# Mutating a minibinder against a peptidase inhibitor family I36 protein

The target is a peptidase inhibitor family I36 protein from Actinomadura, possibly a single domain of it.

Target sequence: MKLIHKVVVCATGATFVPIGTALPADAAPEHCPSTGYICAYDKPDYNVTGAICGWFNNDRDWSTCGEYSSGTSNMLNKASSVWNKSAGYGEPNNVNLYYNRPSENGGLSAWACIGQGDAWPWLGVRYFSWGPSGSGTGKNLATQDNITGHKWVNNCGDA

Starting binder, 73 residues: QPVLPPVSYTPRQSKALYQLAELVAFVKKKGFDDLAQEIQDAVQEFNSRPNNAKAEELEEFLAKMREKVAAAA

Computed backbone of the complex, before any changes:
């Protein structure tokens, strides 16, 4: 089930060429190393010179990273860009990003939802919602430096 | 084999978006909540487009919002 978010994505040459770079094993750190991850970066533009975390699974507490981390083990309230590198086979493929750490038993939280395959180069212009008629703490705040956790969902805003 | 990330903002787009984000922060601090919402809704729409809004459109919107903020102040 959790492997349903993995898709191998073949990439072409690196910014670091002329090295024999069809598939360099030791090139610069991966922007998002596995298909099926949601990746978060403390710098804008998916900048690999900063910290990176990647998750295959849900994580309600970004104070620890998922299956991948570089430059930090803690992305809580630090992210400035995100990439949902899911490829669409197997569900769920969308990601709710939360202002408050949601509890298993239904704490409400403002959310911003990044769709399958989408990437947001700067979270300063992406905003939390409560849905069309909802209101609560975090609504309309920028997501930059404010994401605490995430959940994979079939439809944006799902609990 | 490195995977290239999706397209980012151009430098002109980034500058305009940063200035819009600063303007939103300013209007919220002044309590101009309807104007803050107008700016945020437009920015969300601009970012919903497959290729984002062109820099020229962002710059025109920024100028319009600055005029509205000056009139409200």
């Amino acid at each position: 089930m959790k492997l349903i978010h993995k898709v191998v994505v073949c990439a072409t040459g690196a910014t670091f060429v002329p090295i024999g770079t069809a598939l360099p094993a030791d090139a610069a750190p991966e922007h998002c190393p596995s298909t099926g991850y949601i990746c978060a970066y403390d710098k804008p533009d998916y900048n690999v010179t900063g910290a990176i975390c990647g998750w295959f699974n849900n994580d309600r507490d970004w104070s620890t990273c998922g299956e991948y981390s570089s430059g930090t083990s803690n992305m809580l309230n630090k992210a400035s860009s995100v990439w949902n590198k899911s490829a669409g086979y197997g569900e769920p493929n969308n990601v709710n990003l939360y202002y408050n750490r949601p509890s298993e038993n239904g704490g409400l939280s403002a959310w911003a939802c990044i769709g399958q395959g989408d990437a947001w180069p700067w979270l300063g212009v992406r905003y939390f919602s409560w849905g069309p008629s909802g209101s609560g703490t975090g609504k309309n705040l920028a997501t930059q430096d404010n994401i605490t956790g995430h959940k994979w969902v079939n439809n944006c805003g799902d609990a | 084999q490195p995977v290239l990330p999706p397209v980012s903002y151009t430098p002109r787009q980034s500058k305009a978006l940063y200035q819009l984000a600063e303007l939103v922060a300013f209007v919220k601090k002044k309590g101009f909540d309807d104007l803050a919402q107008e700016i945020q809704d437009a920015v969300q729409e601009f970012n919903s487009r497959p290729n984002n809004a062109k820099a020229e459109e962002l710059e025109e919107f920024l100028a319009k919002m600055r005029e509205k903020v000056a009139a409200a102040a």

The site combines strands and loops. The binder's N-terminal tail lies along the target's Tyr46, Trp83 and Pro121, while its first two helices cover target residues Trp122, Val125, Arg126, Tyr127 and Asn140. All mutations are in the binder. The structures and binding effects are computed estimates, and only experiments could confirm them.

## Round 1: Pro6 to Val, Gln37 to Asp

What happens when the tail and helix 2 change together?

Result: The pair is computed to be strongly unfavorable. Pro6 rests on the target's Trp83 and Ala119, whereas valine meets its Tyr46 in a shifted pose. The shorter Asp37 loses the hydrogen bond to target Asn140. Either change could be responsible.

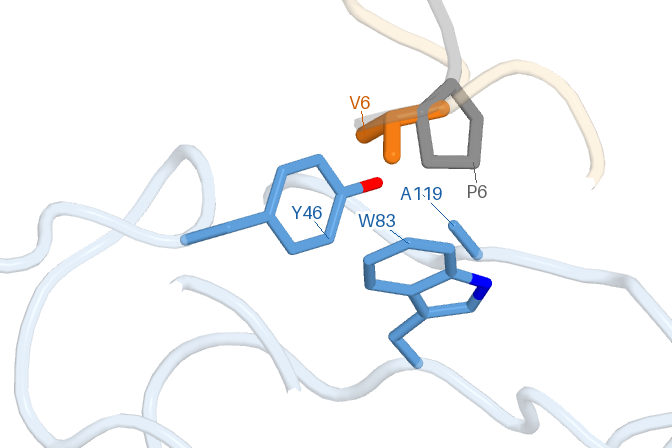
Pro6 to Val beside target Tyr46, Trp83 and Ala119, with the old side chain gray, the new one orange and target residues blue. Each close-up shows one of several predicted models, with close polar atoms joined by dashes; the text goes by what most predictions agree on, which may be fewer bonds.

## Round 2: Gln44 to Asn

How does a shorter amide fare in helix 2?

Result: It is computed to be highly unfavorable, with no reliable binding pose. Gln44 only grazes the target's Tyr127, so its contacts do not explain the drop.

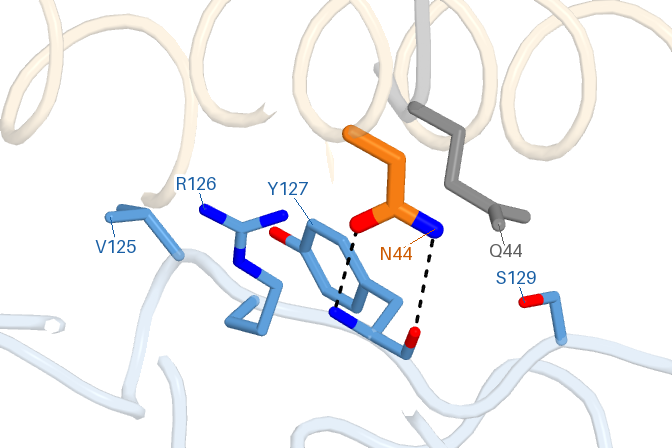
Gln44 to Asn near target Val125, Arg126, Tyr127 and Ser129.

## Round 3: Tyr18 to Arg, Gln40 to His

What does changing a contact on each helix do?

Result: This combination is computed to be very unfavorable, and the binder's placement becomes uncertain. Tyr18 normally lies against target Trp122, while Gln40 touches target Tyr127 and hydrogen-bonds to the Asn140 backbone. Losing an aromatic pairing may matter, but the two effects cannot be separated.

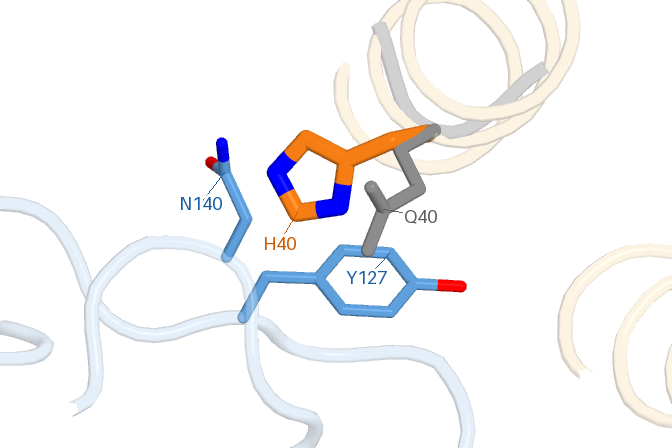
Gln40 to His, overlaid on the earlier pose, with target Tyr127 and Asn140.

## Round 4: Asn47 to Thr

How does threonine compare with asparagine at the end of helix 2?

Result: The mutation is computed to be favorable and is kept. Thr47 gives up a hydrogen bond to the target's Val125 backbone, retains its own backbone bond to target Arg126 and adds another bond to that arginine. The pose shifts, and binder Gln44 now bonds to the target's Tyr127 backbone. These gains seem to outweigh the contacts lost by binder Gln40 and Val43.

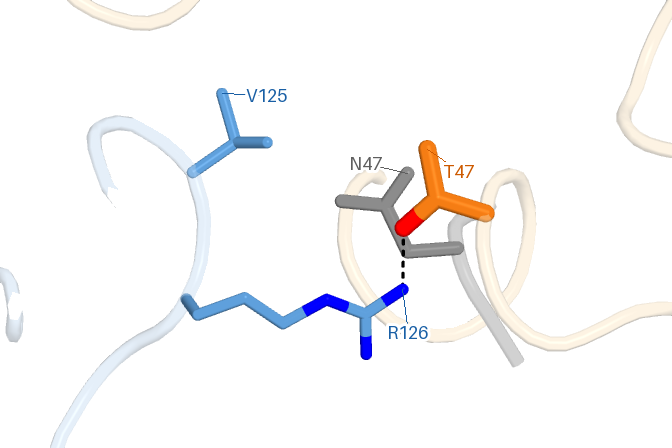
Asn47 to Thr with target Val125 and Arg126.

## Round 5: Ser8 to Glu, Gln44 to Tyr

What follows from larger side chains in the tail and helix 2?

Result: Together they are computed to be strongly unfavorable, leaving no dependable pose. Ser8 hydrogen-bonds to target Asp45, which glutamate could repel. Tyrosine, for its part, may be too bulky where Gln44 meets the target's Tyr127 backbone.

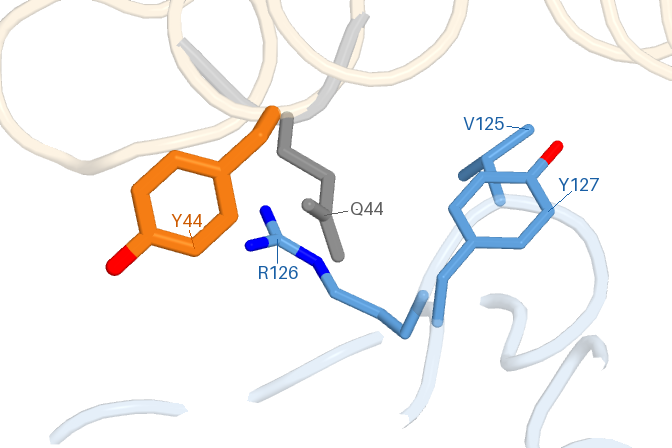
Gln44 to Tyr, superimposed on the earlier pose, with target Val125, Arg126 and Tyr127.

## Round 6: Tyr18 to His, Lys28 to Arg

What about a smaller ring and a different positive group on helix 1?

Result: The pair is computed to be favorable and joins Thr47 in the best design so far. His18 keeps a ring against target Trp122. Arg28 lies against target Asn140, whose backbone the lysine bonded, and binder Gln40 gains a hydrogen bond to that asparagine. Neither mutation can be credited alone.

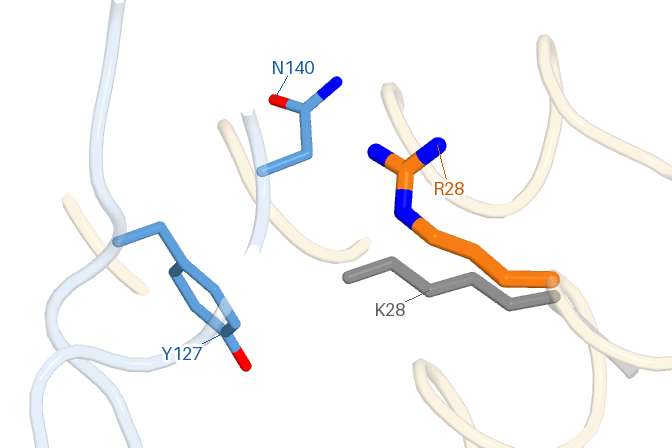
Lys28 to Arg with target Tyr127 and Asn140.

## Round 7: Gln44 to Arg

How does a long, positive side chain do at position 44?

Result: Arginine is computed to be highly unfavorable, and no trustworthy pose emerges. Gln44 by now touches and hydrogen-bonds to both target Arg126 and Tyr127. Crowding or repulsion from Arg126 is a plausible cause.

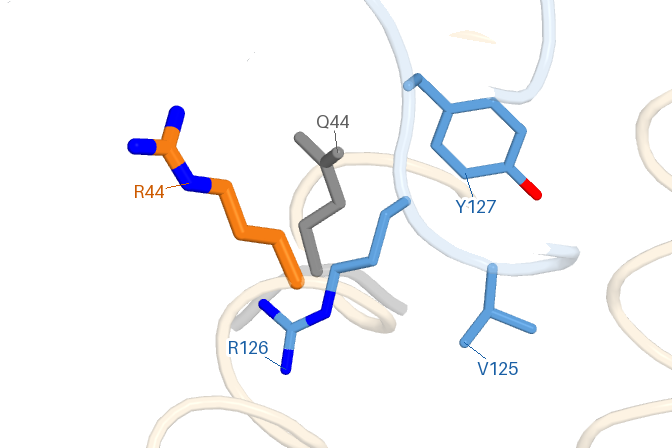
Gln44 to Arg with target Val125, Arg126 and Tyr127.

## Round 8: Arg28 to Ser

What if position 28 becomes small and neutral?

Result: The swap is computed to be strongly unfavorable. Arg28 reaches target Asn140, but serine makes no lasting contact. The pose moves, and binder Gln40 loses its bond to Asn140 too, suggesting that a long side chain helps steady this edge.

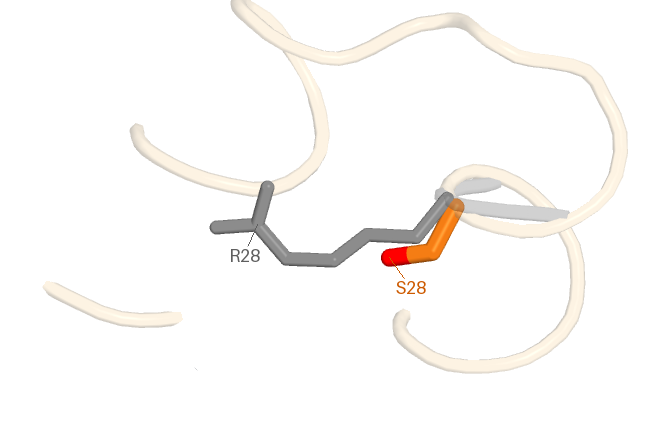
Arg28 to Ser, with the old binder laid onto the new pose and no target residue near enough to draw.

## Round 9: Leu4 to Glu, Ala21 to Phe

What do a charge in the tail and a ring on helix 1 bring?

Result: Their joint effect is computed to be very unfavorable. Position 4 only brushes target Trp83, before and after. Phe21 keeps alanine's contact with target Trp122 and adds Gly124 and Ala142. The extra contacts do not explain the loss, though the ring may strain a tight space.

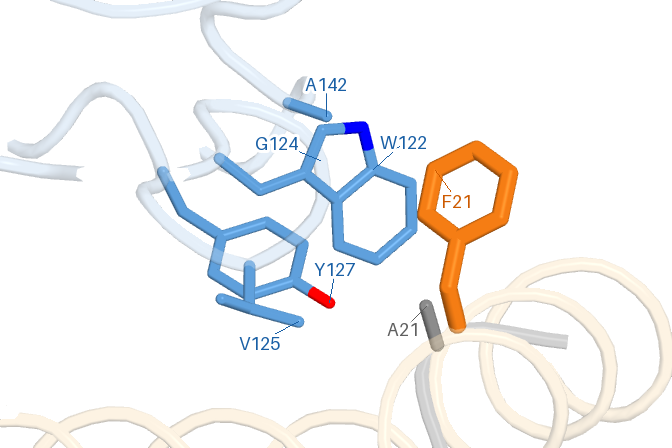
Ala21 to Phe among target Trp122, Gly124, Val125, Tyr127 and Ala142.

## Round 10: Tyr9 to Phe

What happens when this tail ring loses its hydroxyl?

Result: The change is computed to be neutral and is not kept. Phe9 still sits on target Pro121 and also reaches Trp122, so the ring appears to matter more than the hydroxyl.

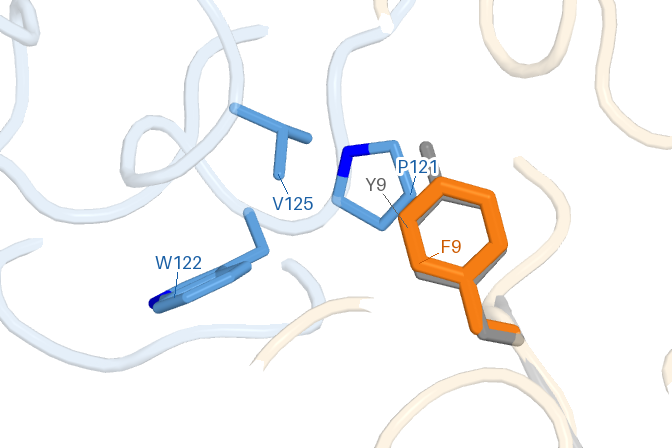
Tyr9 to Phe with target Pro121, Trp122 and Val125.

## Round 11: Ala21 to Asp

How does an acid fare at position 21?

Result: Aspartate is computed to be unfavorable. Like alanine, it touches target Trp122, but placing a charge against this nonpolar surface probably carries a cost. Binder Arg28 also loses contact with target Asn140.

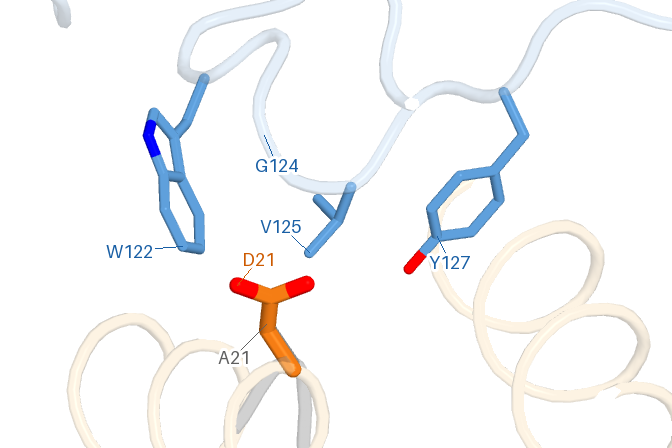
Ala21 to Asp, with the old binder laid onto the new pose, near target Trp122, Gly124, Val125 and Tyr127.

## Round 12: Gln37 to Ala, Ser48 to Thr

What comes of trimming helix 2 and altering the loop after it?

Result: The pair is computed to make little difference and is set aside. Ala37 forfeits the hydrogen bond to target Asn140, while Thr48 bonds to target Arg126, which serine hardly reaches. The two effects may cancel.

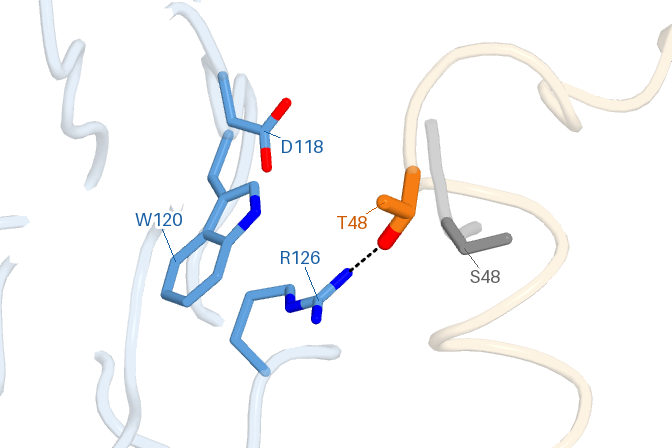
Ser48 to Thr with target Asp118, Trp120 and Arg126.

## Round 13: Leu17 to Pro, Ala21 to Met

How does helix 1 respond to a proline and a longer nonpolar residue?

Result: These mutations are computed to be strongly unfavorable, with no convincing pose. Leu17 and Ala21 cover the target's Val125 and Trp122, respectively. Proline may disrupt the helix, and methionine may crowd the tryptophan.

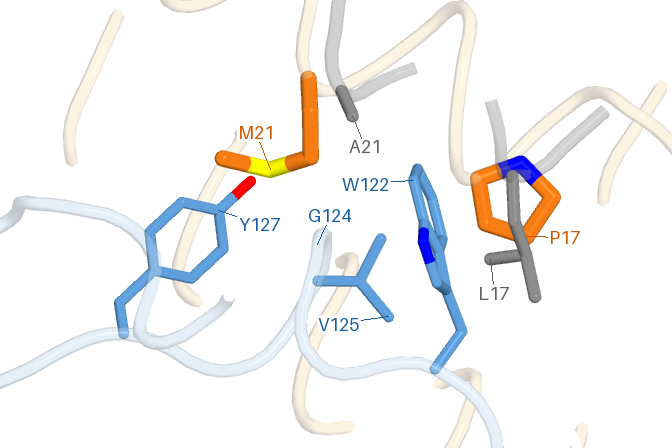
Ala21 to Met and Leu17 to Pro, overlaid on the earlier pose, with target Trp122, Gly124, Val125 and Tyr127.

## Round 14: Gln40 to Ile, Gln44 to Asn

What if both of these helix 2 glutamines are replaced?

Result: The combination is computed to be favorable and is carried forward. Ile40 gives up a hydrogen bond to target Asn140 but stays against it and Tyr127, whose ring should suit a nonpolar neighbor. Asn44 preserves glutamine's bonds to target Arg126 and Tyr127. The pose shifts, bringing the tail to target Thr35 and Tyr89. Since Asn44 fares badly in round 2, its effect seems to depend on the surrounding residues.

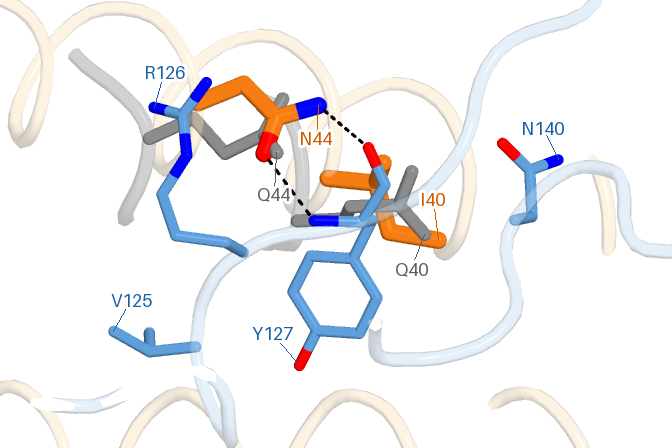
Gln44 to Asn and Gln40 to Ile with target Val125, Arg126, Tyr127 and Asn140.

## Round 15: Val43 to Leu

What does a longer branched side chain do on helix 2?

Result: Leucine is computed to be about neutral, so valine stays. Contact moves from target Val125 to Tyr127, apparently an even nonpolar trade.

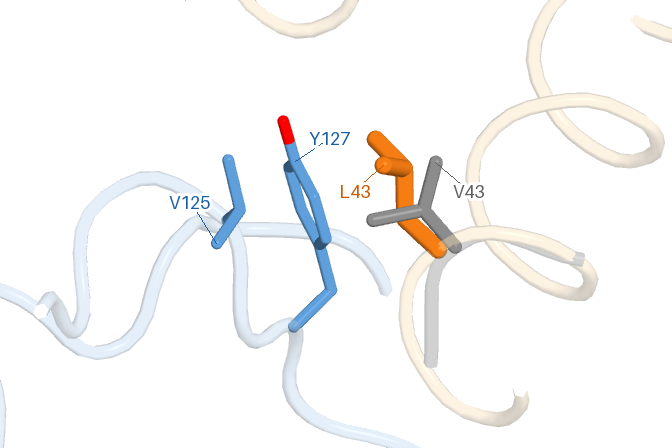
Val43 to Leu with target Val125 and Tyr127.

## Round 16: Pro6 to Val

How does this tail mutation behave alone?

Result: It is computed to have little effect and is not adopted. Valine keeps proline's contacts with target Tyr46 and Trp83 but misses Pro29. This hints that Asp37 drives the loss in round 1, although the binder has changed since.

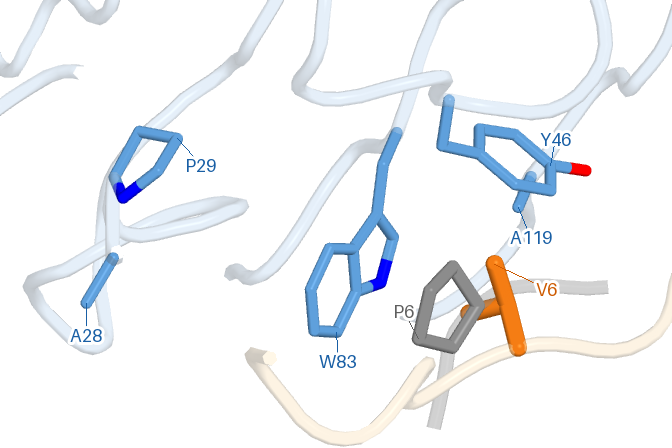
Pro6 to Val with target Ala28, Pro29, Tyr46, Trp83 and Ala119.

## Round 17: Tyr9 to Phe, Ala70 to Arg

What happens when the ring swap accompanies a helix 3 mutation?

Result: The pair is computed to be unfavorable. Phe9 extends from target Pro121 to Trp122 and Val125, while position 70 has no persistent target contact either way. The tail rearranges, and binder Arg49 loses its bond to the target's Gly117 backbone. The contacts leave the cause unclear.

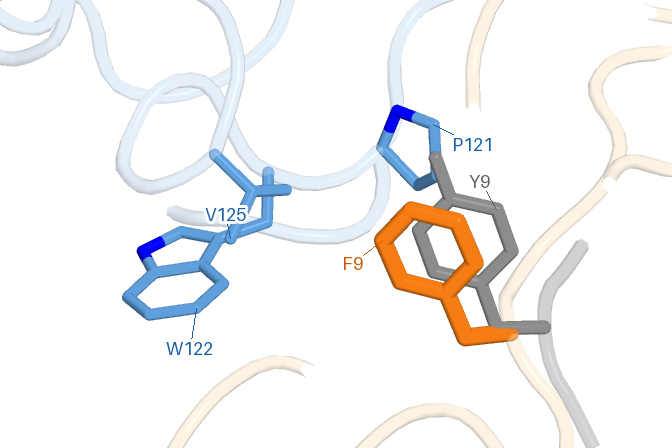
Tyr9 to Phe beside target Pro121, Trp122 and Val125.

## Round 18: Val24 to Ile, Asn44 to Glu

How do a larger nonpolar residue on helix 1 and an acid on helix 2 fare?

Result: This pairing is computed to be highly unfavorable. Ile24 touches target Tyr127, as valine does. Glu44 keeps the bond to that tyrosine's backbone but no longer nestles against it or engages target Arg126, despite their opposite charges. That makes glutamate the likelier cause, though it is not tested alone.

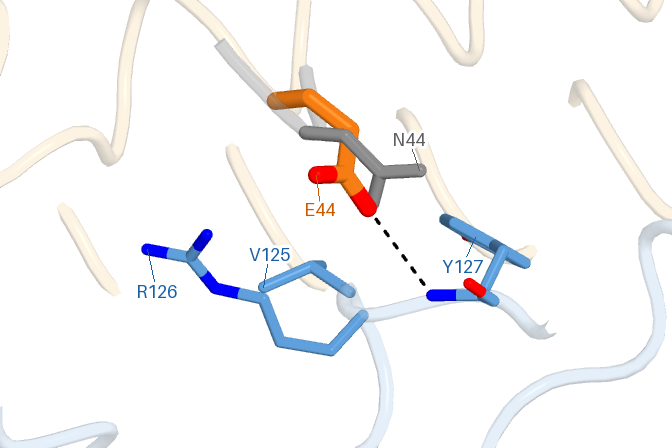
Asn44 to Glu with target Val125, Arg126 and Tyr127.

## The resulting design

The best design overall comes from round 14 and carries Tyr18 to His, Lys28 to Arg, Gln40 to Ile, Gln44 to Asn and Asn47 to Thr. Together these are computed to be strongly favorable relative to the start, with a confidently predicted interface.

Final sequence: QPVLPPVSYTPRQSKALHQLAELVAFVRKKGFDDLAQEIIDAVNEFTSRPNNAKAEELEEFLAKMREKVAAAA

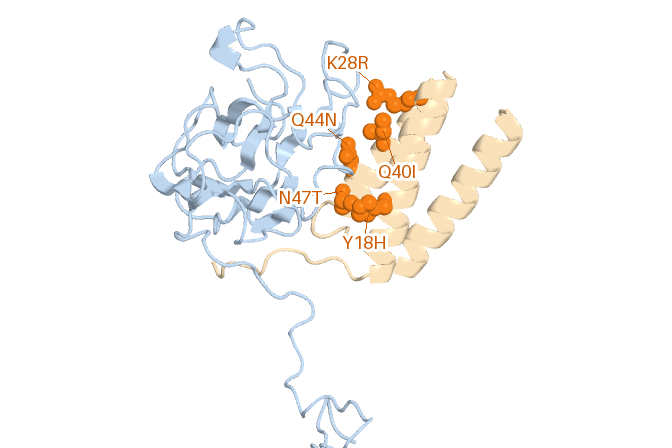
The final complex, with the target pale blue, the binder pale orange and side chains that differ from the start as orange spheres.

## What this target wants from a binder

The predictions favor a binder that grips the target's Arg126 and Tyr127 with helix 2. That means threonine at binder position 47 and a neutral amide at 44, with asparagine favored only in the later design containing Ile40. At 43, valine or leucine serves.

On helix 1, they favor a small, uncharged residue at 21 and a ring at 18 against target Trp122, with Leu17 covering target Val125. Position 28 needs a long side chain such as arginine to reach target Asn140. The tail is more forgiving, accepting proline or valine at 6 and, as a lone change, phenylalanine for tyrosine at 9.

The clearest things to avoid are arginine at 44, aspartate at 21 and serine at 28. Bulky residues at 21, tyrosine or glutamate at 44, proline at 17 and aspartate at 37 are also suspect, though each appears only alongside another mutation. Additional contacts alone do not ensure better predicted binding.